# Mutating a minibinder against a RelE/ParE family toxin

The binder covers a largely hydrophobic helical face of its target, a bacterial type II toxin-antitoxin system RelE/ParE family toxin, along with a neighbouring strand edge. It is a 93-residue minibinder that lays helix 6 across that face, adds contacts from helices 1 and 2, and runs its C-terminal tail along the strand. All structures and binding outcomes here are computed, and none is measured.

Target sequence: MFSIEYYNEAVQRDILALPAPLLARYAGLTRRMTIDGPNLAEPHTKAFGDGLFELRLKATNGIARVFYCTLVGRRIVMLHGSVKKTQTTPVRHRRLAEIRMRNVKKC

Starting binder: QESPFSKLLKEILADRKAARKFGKYLRERKVKTADQLVSVLKEFLKENGLNDLYEKFKKISPKDLEKFLSNPEVAAAFIAIFEFAFSSKIIFQ

In silico complex, binder last:
Amino acid sequence: MFSIEYYNEAVQRDILALPAPLLARYAGLTRRMTIDGPNLAEPHTKAFGDGLFELRLKATNGIARVFYCTLVGRRIVMLHGSVKKTQTTPVRHRRLAEIRMRNVKKC
Amino acid sequence: QESPFSKLLKEILADRKAARKFGKYLRERKVKTADQLVSVLKEFLKENGLNDLYEKFKKISPKDLEKFLSNPEVAAAFIAIFEFAFSSKIIFQ
């Protein structure tokens, strides 16, 4: 089975602070990932290569994105979560996730 | 709009020590339903001296309680999160 890990306490706190309907989607999808693996395929996940993924959360009250990566030993690391806004800069969020993935892989 | 119960549960999630302890309460009592979650939440807040949160709990109207109970998917998500999220490894401080 795969394990869910968090980059740091702030990442966990930010993800768990999501509005309840989005948090419910997060809980359901991450439970599926522990059983079926990190790639749940579209529309739930998007793969970027190098083991970087984006979890796509959609509910009646909005949209959120959670970036995560895979490590050896069936480990899934949550790197960055954000609520999607119409004018949010996607490059900034993805760039942060890429930096954190590199930091996790150095350990 | 988020239910007052959901907001209260999220306040507990924001406090790592409280969240881990509440997760233990839920596991020990084998909580499965929204009704059980609400009942155990009341017990937890009273027994752990969380007075500010307990006052918020007591002010939740029967209408808001019924609204929360009508969405068992949300309750199931909170149960799963409290039981599993805080056993997860944190890599960096």
């Amino acid at each position: 089975m795969f394990s869910i890990e968090y980059y740091n306490e702030a990442v966990q706190r930010d993800i768990l602070a999501l509005p309840a309907p989005l948090l419910a989607r997060y809980a359901g999808l991450t439970r599926r990932m522990t059983i079926d693996g990190p790639n749940l395929a579209e529309p739930h996940t998007k793969a970027f290569g190098d083991g970087l993924f984006e979890l796509r959360l959609k509910a009646t009250n909005g949209i959120a994105r959670v970036f995560y990566c895979t490590l050896v030993g069936r480990r899934i690391v949550m790197l960055h979560g954000s609520v999607k806004k119409t004018q949010t800069t996607p490059v900034r969020h993805r760039r942060l996730a890429e930096i954190r993935m590199r930091n996790v892989k150095k350990c | 709009q988020e239910s007052p119960f959901s907001k209260l549960l999220k306040e507990i999630l924001a406090d790592r020590k409280a969240a881990r302890k509440f997760g233990k309460y839920l596991r020990e009592r084998k909580v499965k339903t929204a009704d059980q979650l609400v009942s155990v939440l009341k017990e937890f807040l009273k027994e752990n001296g969380l007075n500010d949160l307990y006052e918020k709990f007591k002010k939740i109207s029967p209408k808001d309680l019924e609204k929360f109970l009508s969405n068992p998917e949300v309750a199931a998500a909170f149960i799963a999160i409290f039981e599993f999220a805080f056993s997860s490894k944190i890599i960096f401080q």

Each mutant is built on and compared with the template, the best design so far. Mutations are always in the binder.

## E73I and I91L

Together, E73I and I91L are predicted to be neutral for binding. E73 in helix 6 only grazes target A24, and isoleucine finds no lasting contact. In the tail, L91 keeps the backbone hydrogen bond to target Y6 and the packing against V77 and V104, as one might expect of an isomer. The starting design remains the template.

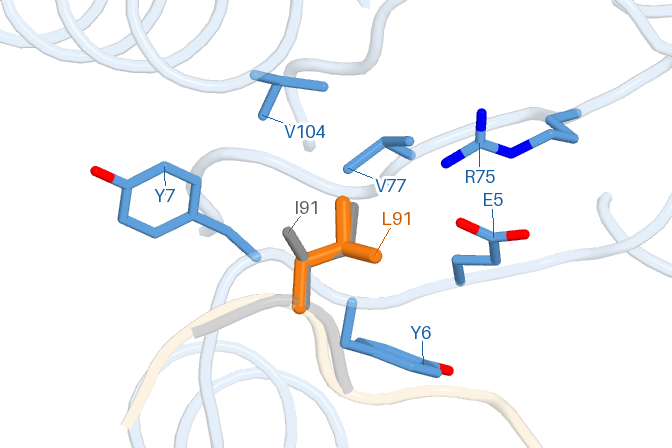
I91L, with the old side chain gray, the new one orange, and target residues including Y6, V77 and V104 blue. Dashes in these pictures mark polar contacts in a single prediction; only those that persist from model to model count as bonds in the text.

## S6F and F92K

In the S6F, F92K mutant, predicted recognition of the target is poorer. F6 in helix 1 gains contact with target A20. In the tail, however, F92 lies against target Y7, N103, V104 and C107, whereas lysine retains only Y7. Trading that ring for a charge is the likelier cause, and neither mutation is kept.

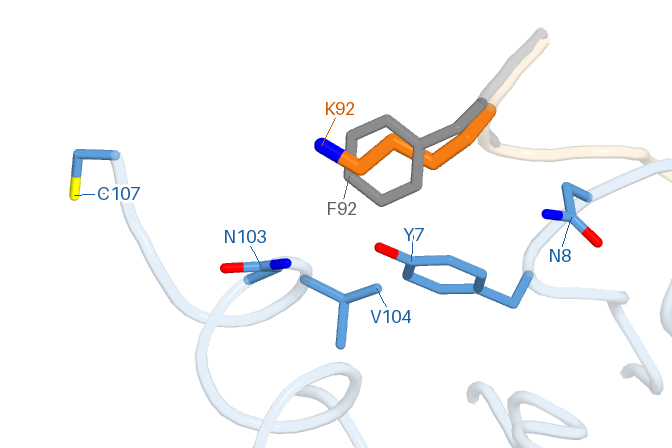
F92K beside target Y7, N103, V104 and C107.

## I81V and Q93F

Evaluated as a pair, I81V and Q93F hurt modelled binding. In helix 6, the shorter valine still meets target L16 and L23 but loses A27. The terminal residue 93 only brushes target E9 either way. Lost packing or an exposed phenylalanine could be responsible, and the template stands.

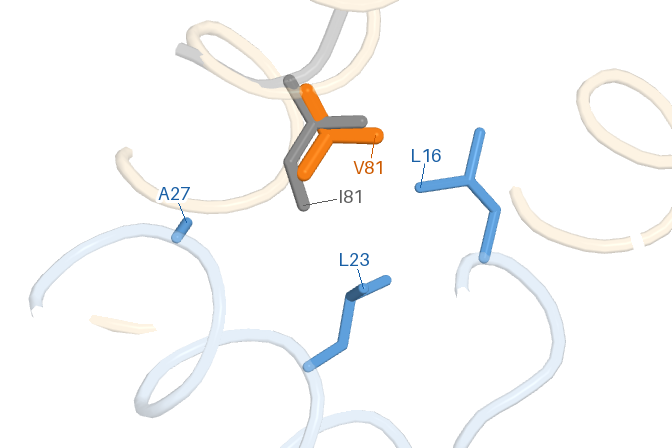
I81V with target L16, L23 and A27.

## R16A and Q93K

Compared with the template, R16A with Q93K produces looser predicted binding. Binder R16, in helix 2, forms a salt bridge with target E9 and a hydrogen bond to Q12, and alanine can make neither. That probably matters more than losing the faint touch between residue 93 and target E9. Both are dropped.

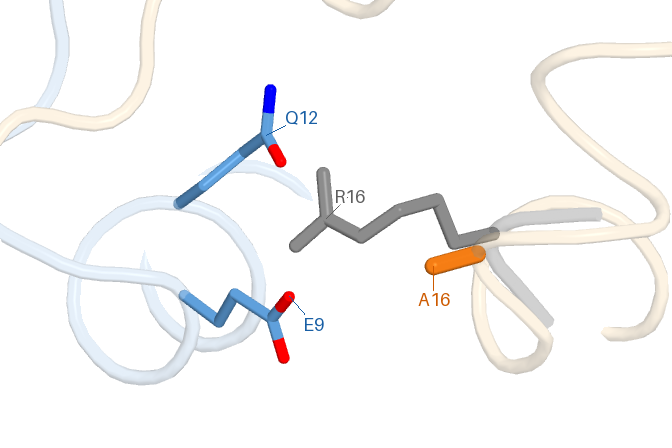
R16A opposite target E9 and Q12.

## V74I and F84Q

What V74I and F84Q produce is tighter predicted binding. Both lie in helix 6. F84 rests on target R31, whereas glutamine meets I4 and hydrogen-bonds to Y6 and T30. I74 adds a glancing contact with target A24 to that with A20. The new polar bonds plausibly outweigh the contacts that binder A85 and F86 lose with target Q12, though neither mutation is tested alone. This mutant becomes the template.

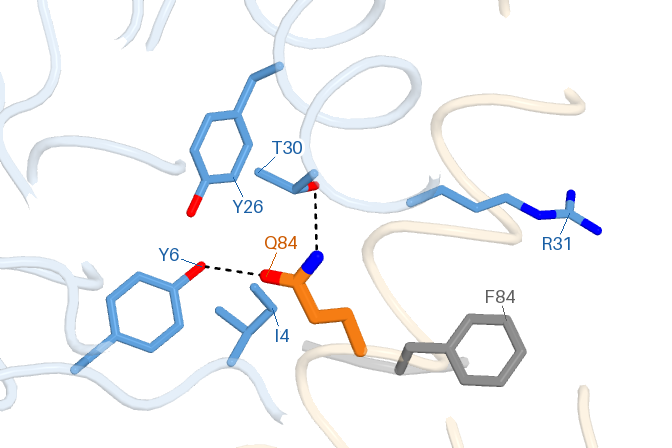
F84Q among target I4, Y6, T30 and R31.

## K10R and Q84S

The binder bearing K10R and Q84S is predicted to underperform the template. In helix 1, arginine preserves lysine's hydrogen bonds to the backbone of target A17 and L18 but loses its packing against A17. S84 makes none of glutamine's contacts, presumably because it is too short. Neither is retained.

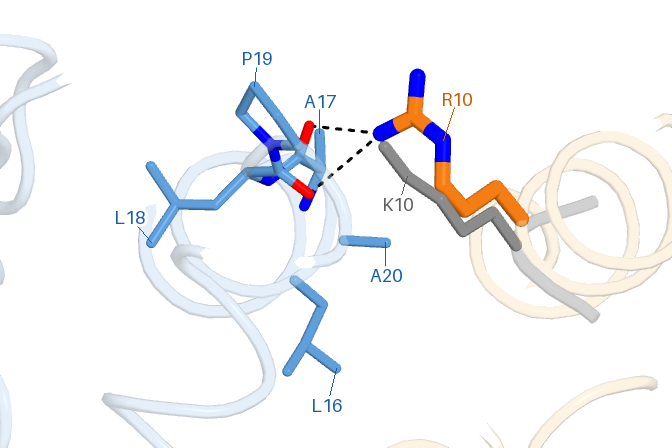
K10R near target A17 and L18.

## A80I and I91V

For A80I with I91V, the computed verdict is stabilizing for binding. A80 in helix 6 scarcely reaches target A27, while isoleucine sits against both A27 and R31, probably filling spare room. V91 keeps the backbone bond to target Y6 and exchanges V104 for Y7. Binder Q84 lets go of target I4 and Y6 but holds T30. Both mutations enter the template.

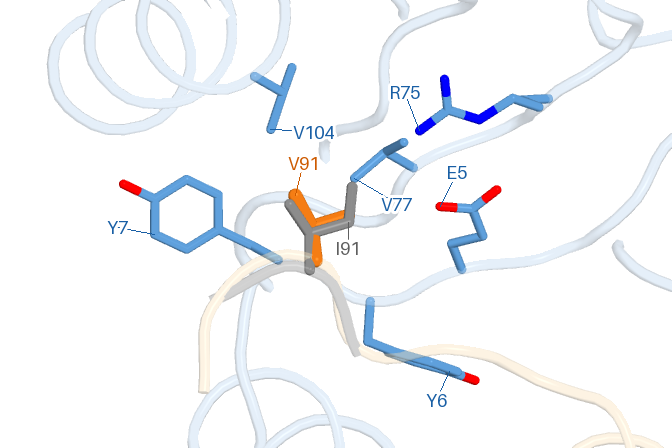
I91V with target Y6, Y7, V77 and V104.

## I81M and A85T

With I81M and A85T, modelled recognition is intact, about level with the template. Methionine gives up target L16 but keeps L23, Y26 and A27. Further along helix 6, threonine skims target L16 as well as Q12, and binder Q84 regains target I4 and Y6. These shifts may cancel, and the template is unchanged.

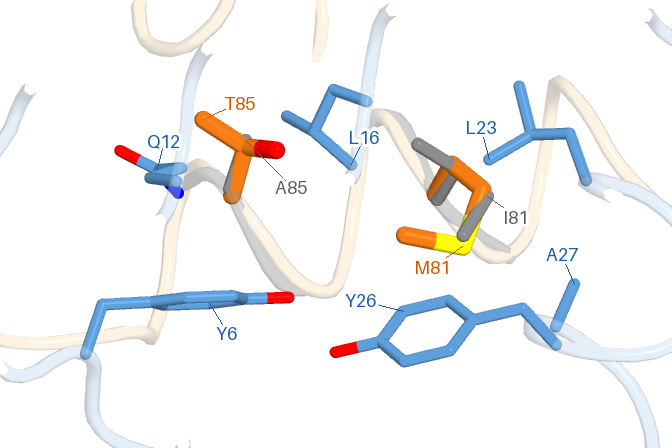
I81M and A85T facing target Q12, L16, L23, Y26 and A27.

## R16F and A18V

On evaluation, R16F with A18V hurts predicted binding. Phenylalanine leans on target Q12 but cannot supply arginine's hydrogen bond, and the contact with target E9 goes. Binder residue 18 stays off the target before and after, so I suspect the lost arginine. The pair is discarded.

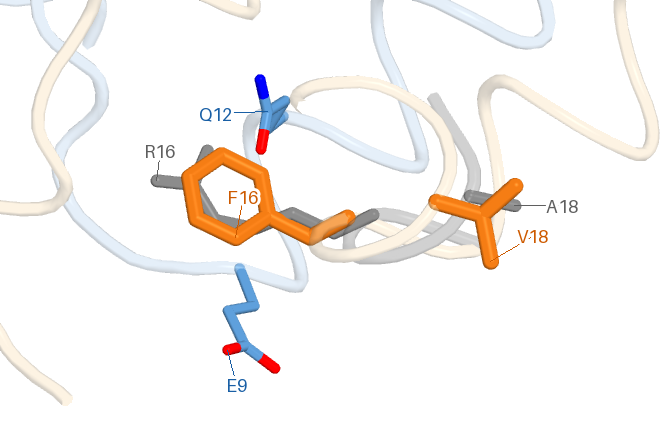
R16F and A18V, shown with target E9 and Q12.

## Q84L and V91M

Against the template, Q84L with V91M gives looser computed binding. Leucine cannot form glutamine's hydrogen bond to target T30 and only grazes T30, R31 and T34. M91 adds target V104 to valine's contacts, while binder K89 slips off target E5. The extra hydrophobic contact apparently fails to repay the losses, and neither mutation stays.

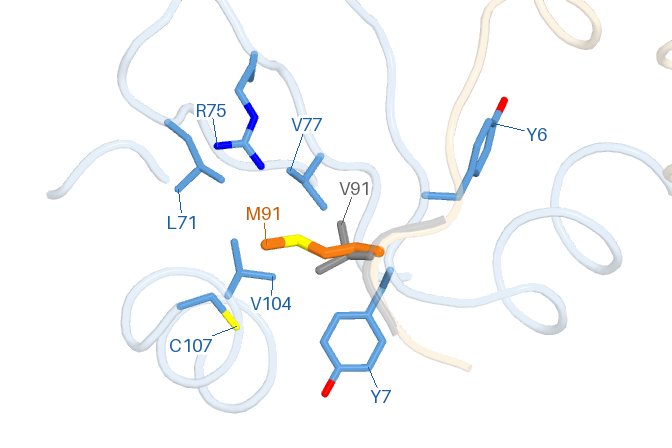
V91M amid target Y6, Y7, V77 and V104.

## L13V and R16K

What L13V and R16K yield is weaker predicted binding. V13 in helix 1 still touches target L16, though with a smaller side chain. K16 makes a salt bridge to target E9 but lacks arginine's hydrogen bond to Q12. Charge alone may not be enough, although the valine could share the blame. The template holds.

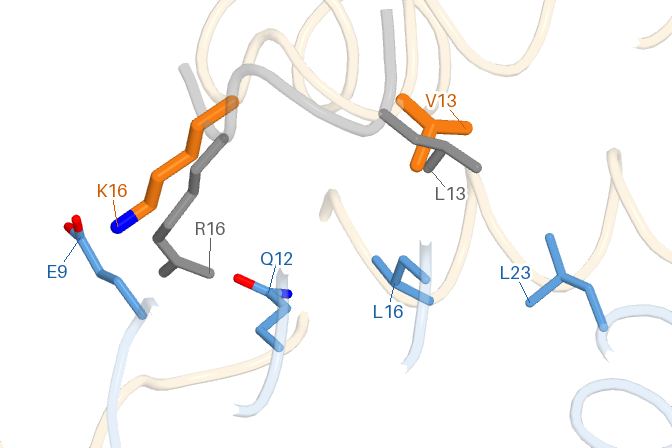
R16K and L13V with target E9, Q12, L16 and L23.

## S6I and I81V

The binder carrying S6I and I81V is predicted to outperform the template. I6, like serine, only brushes target A20. V81 this time keeps all of isoleucine's partners, target L16, L23, Y26 and A27, and binder F78 settles against target L23. Since I81V appeared earlier in a poorer mutant, its value may depend on the surrounding residues, or the partner mutations may decide both results. Both are carried forward.

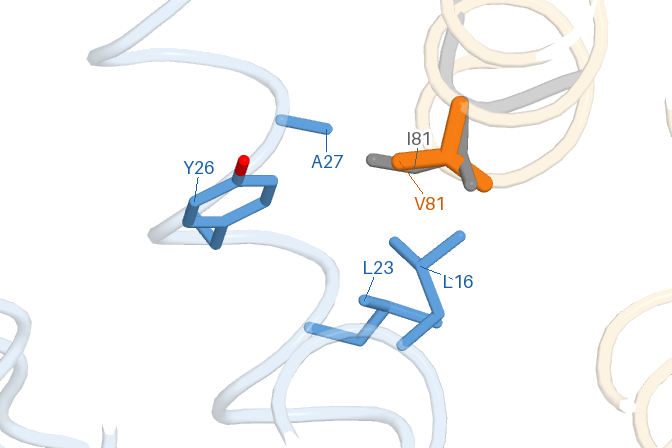
I81V against target L16, L23, Y26 and A27.

## R16F and V81I

The combination of R16F and V81I is modelled as destabilizing for binding. Restoring I81 leaves its partners unchanged. F16 lies against target E9 and Q12 without the hydrogen bond to Q12, again suggesting that a ring is a poor match for this polar patch. Neither is adopted.

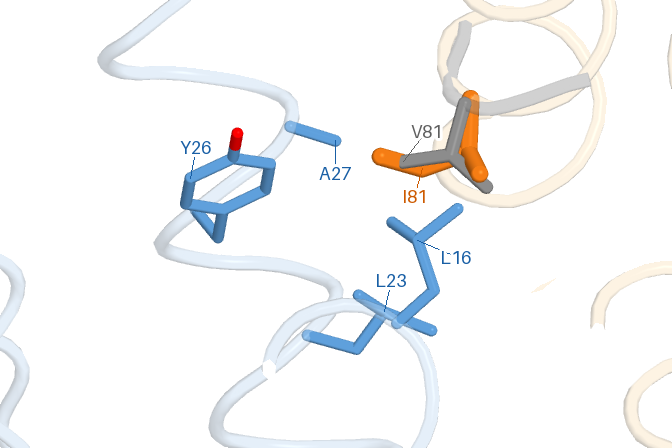
V81I with target L16, L23, Y26 and A27.

## I6K and I74L

In the I6K, I74L mutant, recognition is expected to be poorer. K6 makes fuller contact with target A20, but L74 only skims A20 and A24, where isoleucine sat firmly on A20. Binder F78 and V81 also lose target L23 and L16, respectively, so helix 6 may be seated less well. The template is retained.

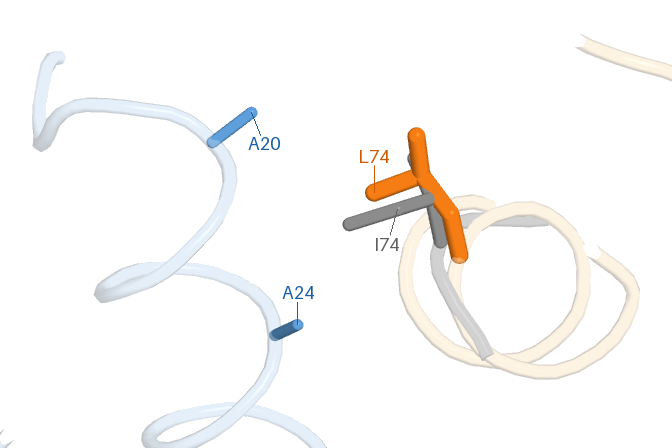
I74L next to target A20 and A24.

## A77W and Q84H

Assessed together, A77W and Q84H hurt predicted binding badly. Tryptophan, like alanine, meets target A24 from helix 6, while H84 trades the hydrogen bond to target T30 for one to Y6 and contacts I4. Binder E2 and K10 lose their bonds to the backbone of target A20 and A17. The bulky indole may be wedging the surfaces apart. Both mutations are rejected.

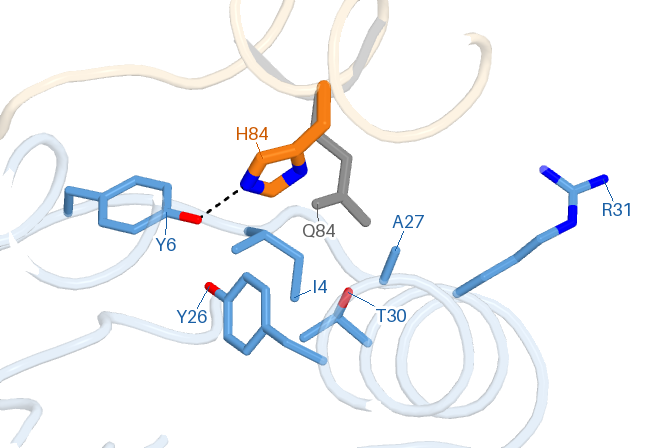
Q84H among target I4, Y6 and T30.

## F78V and A85G

Relative to the template, F78V with A85G produces far looser modelled binding. Valine cannot span the gap to target L23 as phenylalanine does, and binder I74 and V81 lose target A20 and Y26, respectively. Residue 85 still grazes target Q12, but glycine may weaken helix 6. Neither is kept.

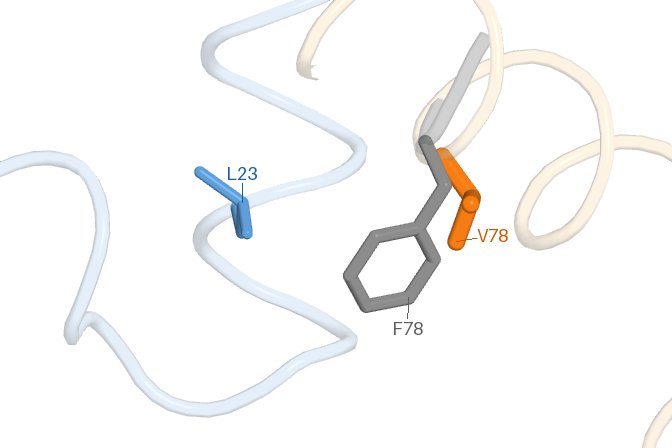
F78V opposite target L23.

## L13A and S88K

What comes of L13A and S88K is far weaker predicted binding. A13 still meets target L16 but offers much less hydrophobic surface. In the tail, K88 loses serine's contact with target Y6 and lies against Q12, keeping the hydrogen bond there. Binder R16 loses its own bond to target Q12, perhaps through crowding, though it gains a salt bridge to E9, and binder K10 releases target A17. The template stands.

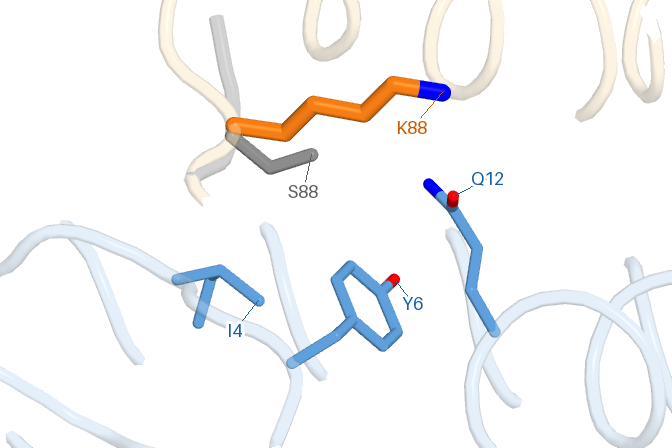
S88K with target I4, Y6 and Q12.

## L13I and A77M

The binder with L13I and A77M is predicted to underperform the template by a wide margin. I13 keeps target L16, and M77 reaches L23 in addition to A24. Meanwhile binder F78 loses target L23, I74 loses A20, and K10 no longer rests against A17. Methionine may be displacing its neighbours, though branching at residue 13 could also contribute. Both are dropped.

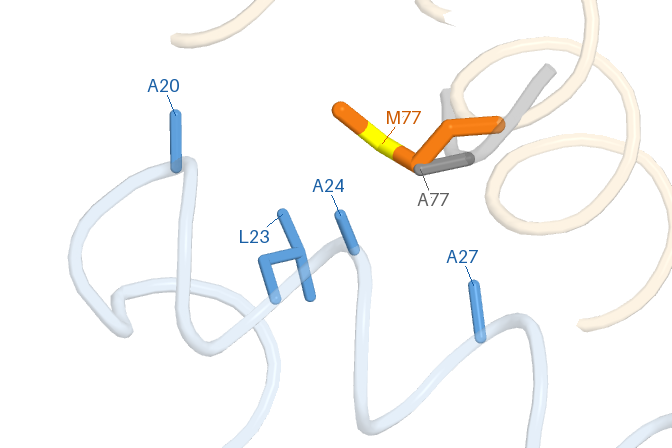
A77M facing target A20, L23, A24 and A27.

## The design with S6I, V74I, A80I, I81V, F84Q and I91V

The best design carries these six mutations. It is predicted to bind far better than the starting binder, and its interface is modelled with confidence.

Final binder: QESPFIKLLKEILADRKAARKFGKYLRERKVKTADQLVSVLKEFLKENGLNDLYEKFKKISPKDLEKFLSNPEIAAAFIIVFEQAFSSKIVFQ

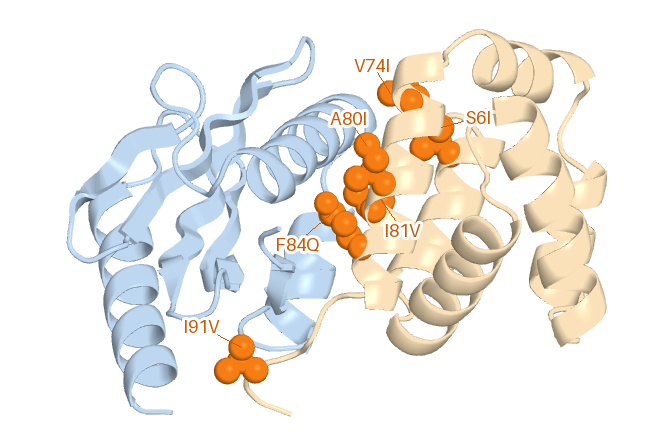
The final complex, with the target pale blue, the binder pale orange and the side chains that differ from the start as orange spheres.

## What this target wants

The predictions favor closely fitted hydrophobic side chains along binder helix 6: isoleucine at 74 and 80, alanine at 77, phenylalanine at 78 and an aliphatic residue such as valine at 81. These cover target L16, A20, L23, A24, Y26, A27 and R31, with binder L13 helping over L16.

Around that core they favor polar groups with sufficient reach: binder K10 for the backbone of target A17 and L18, R16 for target E9 and Q12, and Q84 for target T30. In the tail, the preferred arrangement has a small S88, backbone pairing with target Y6 and Y7, a branched aliphatic residue at 91, and F92 against target Y7, N103, V104 and C107.

Because the mutations come in pairs, each positional preference is an inference. The models argue against replacing binder R16, putting a charge at 92 or giving up glutamine at 84. The largest predicted losses accompany a bulkier residue at 77, a smaller one at 78 together with glycine at 85, and alanine at 13 together with lysine at 88.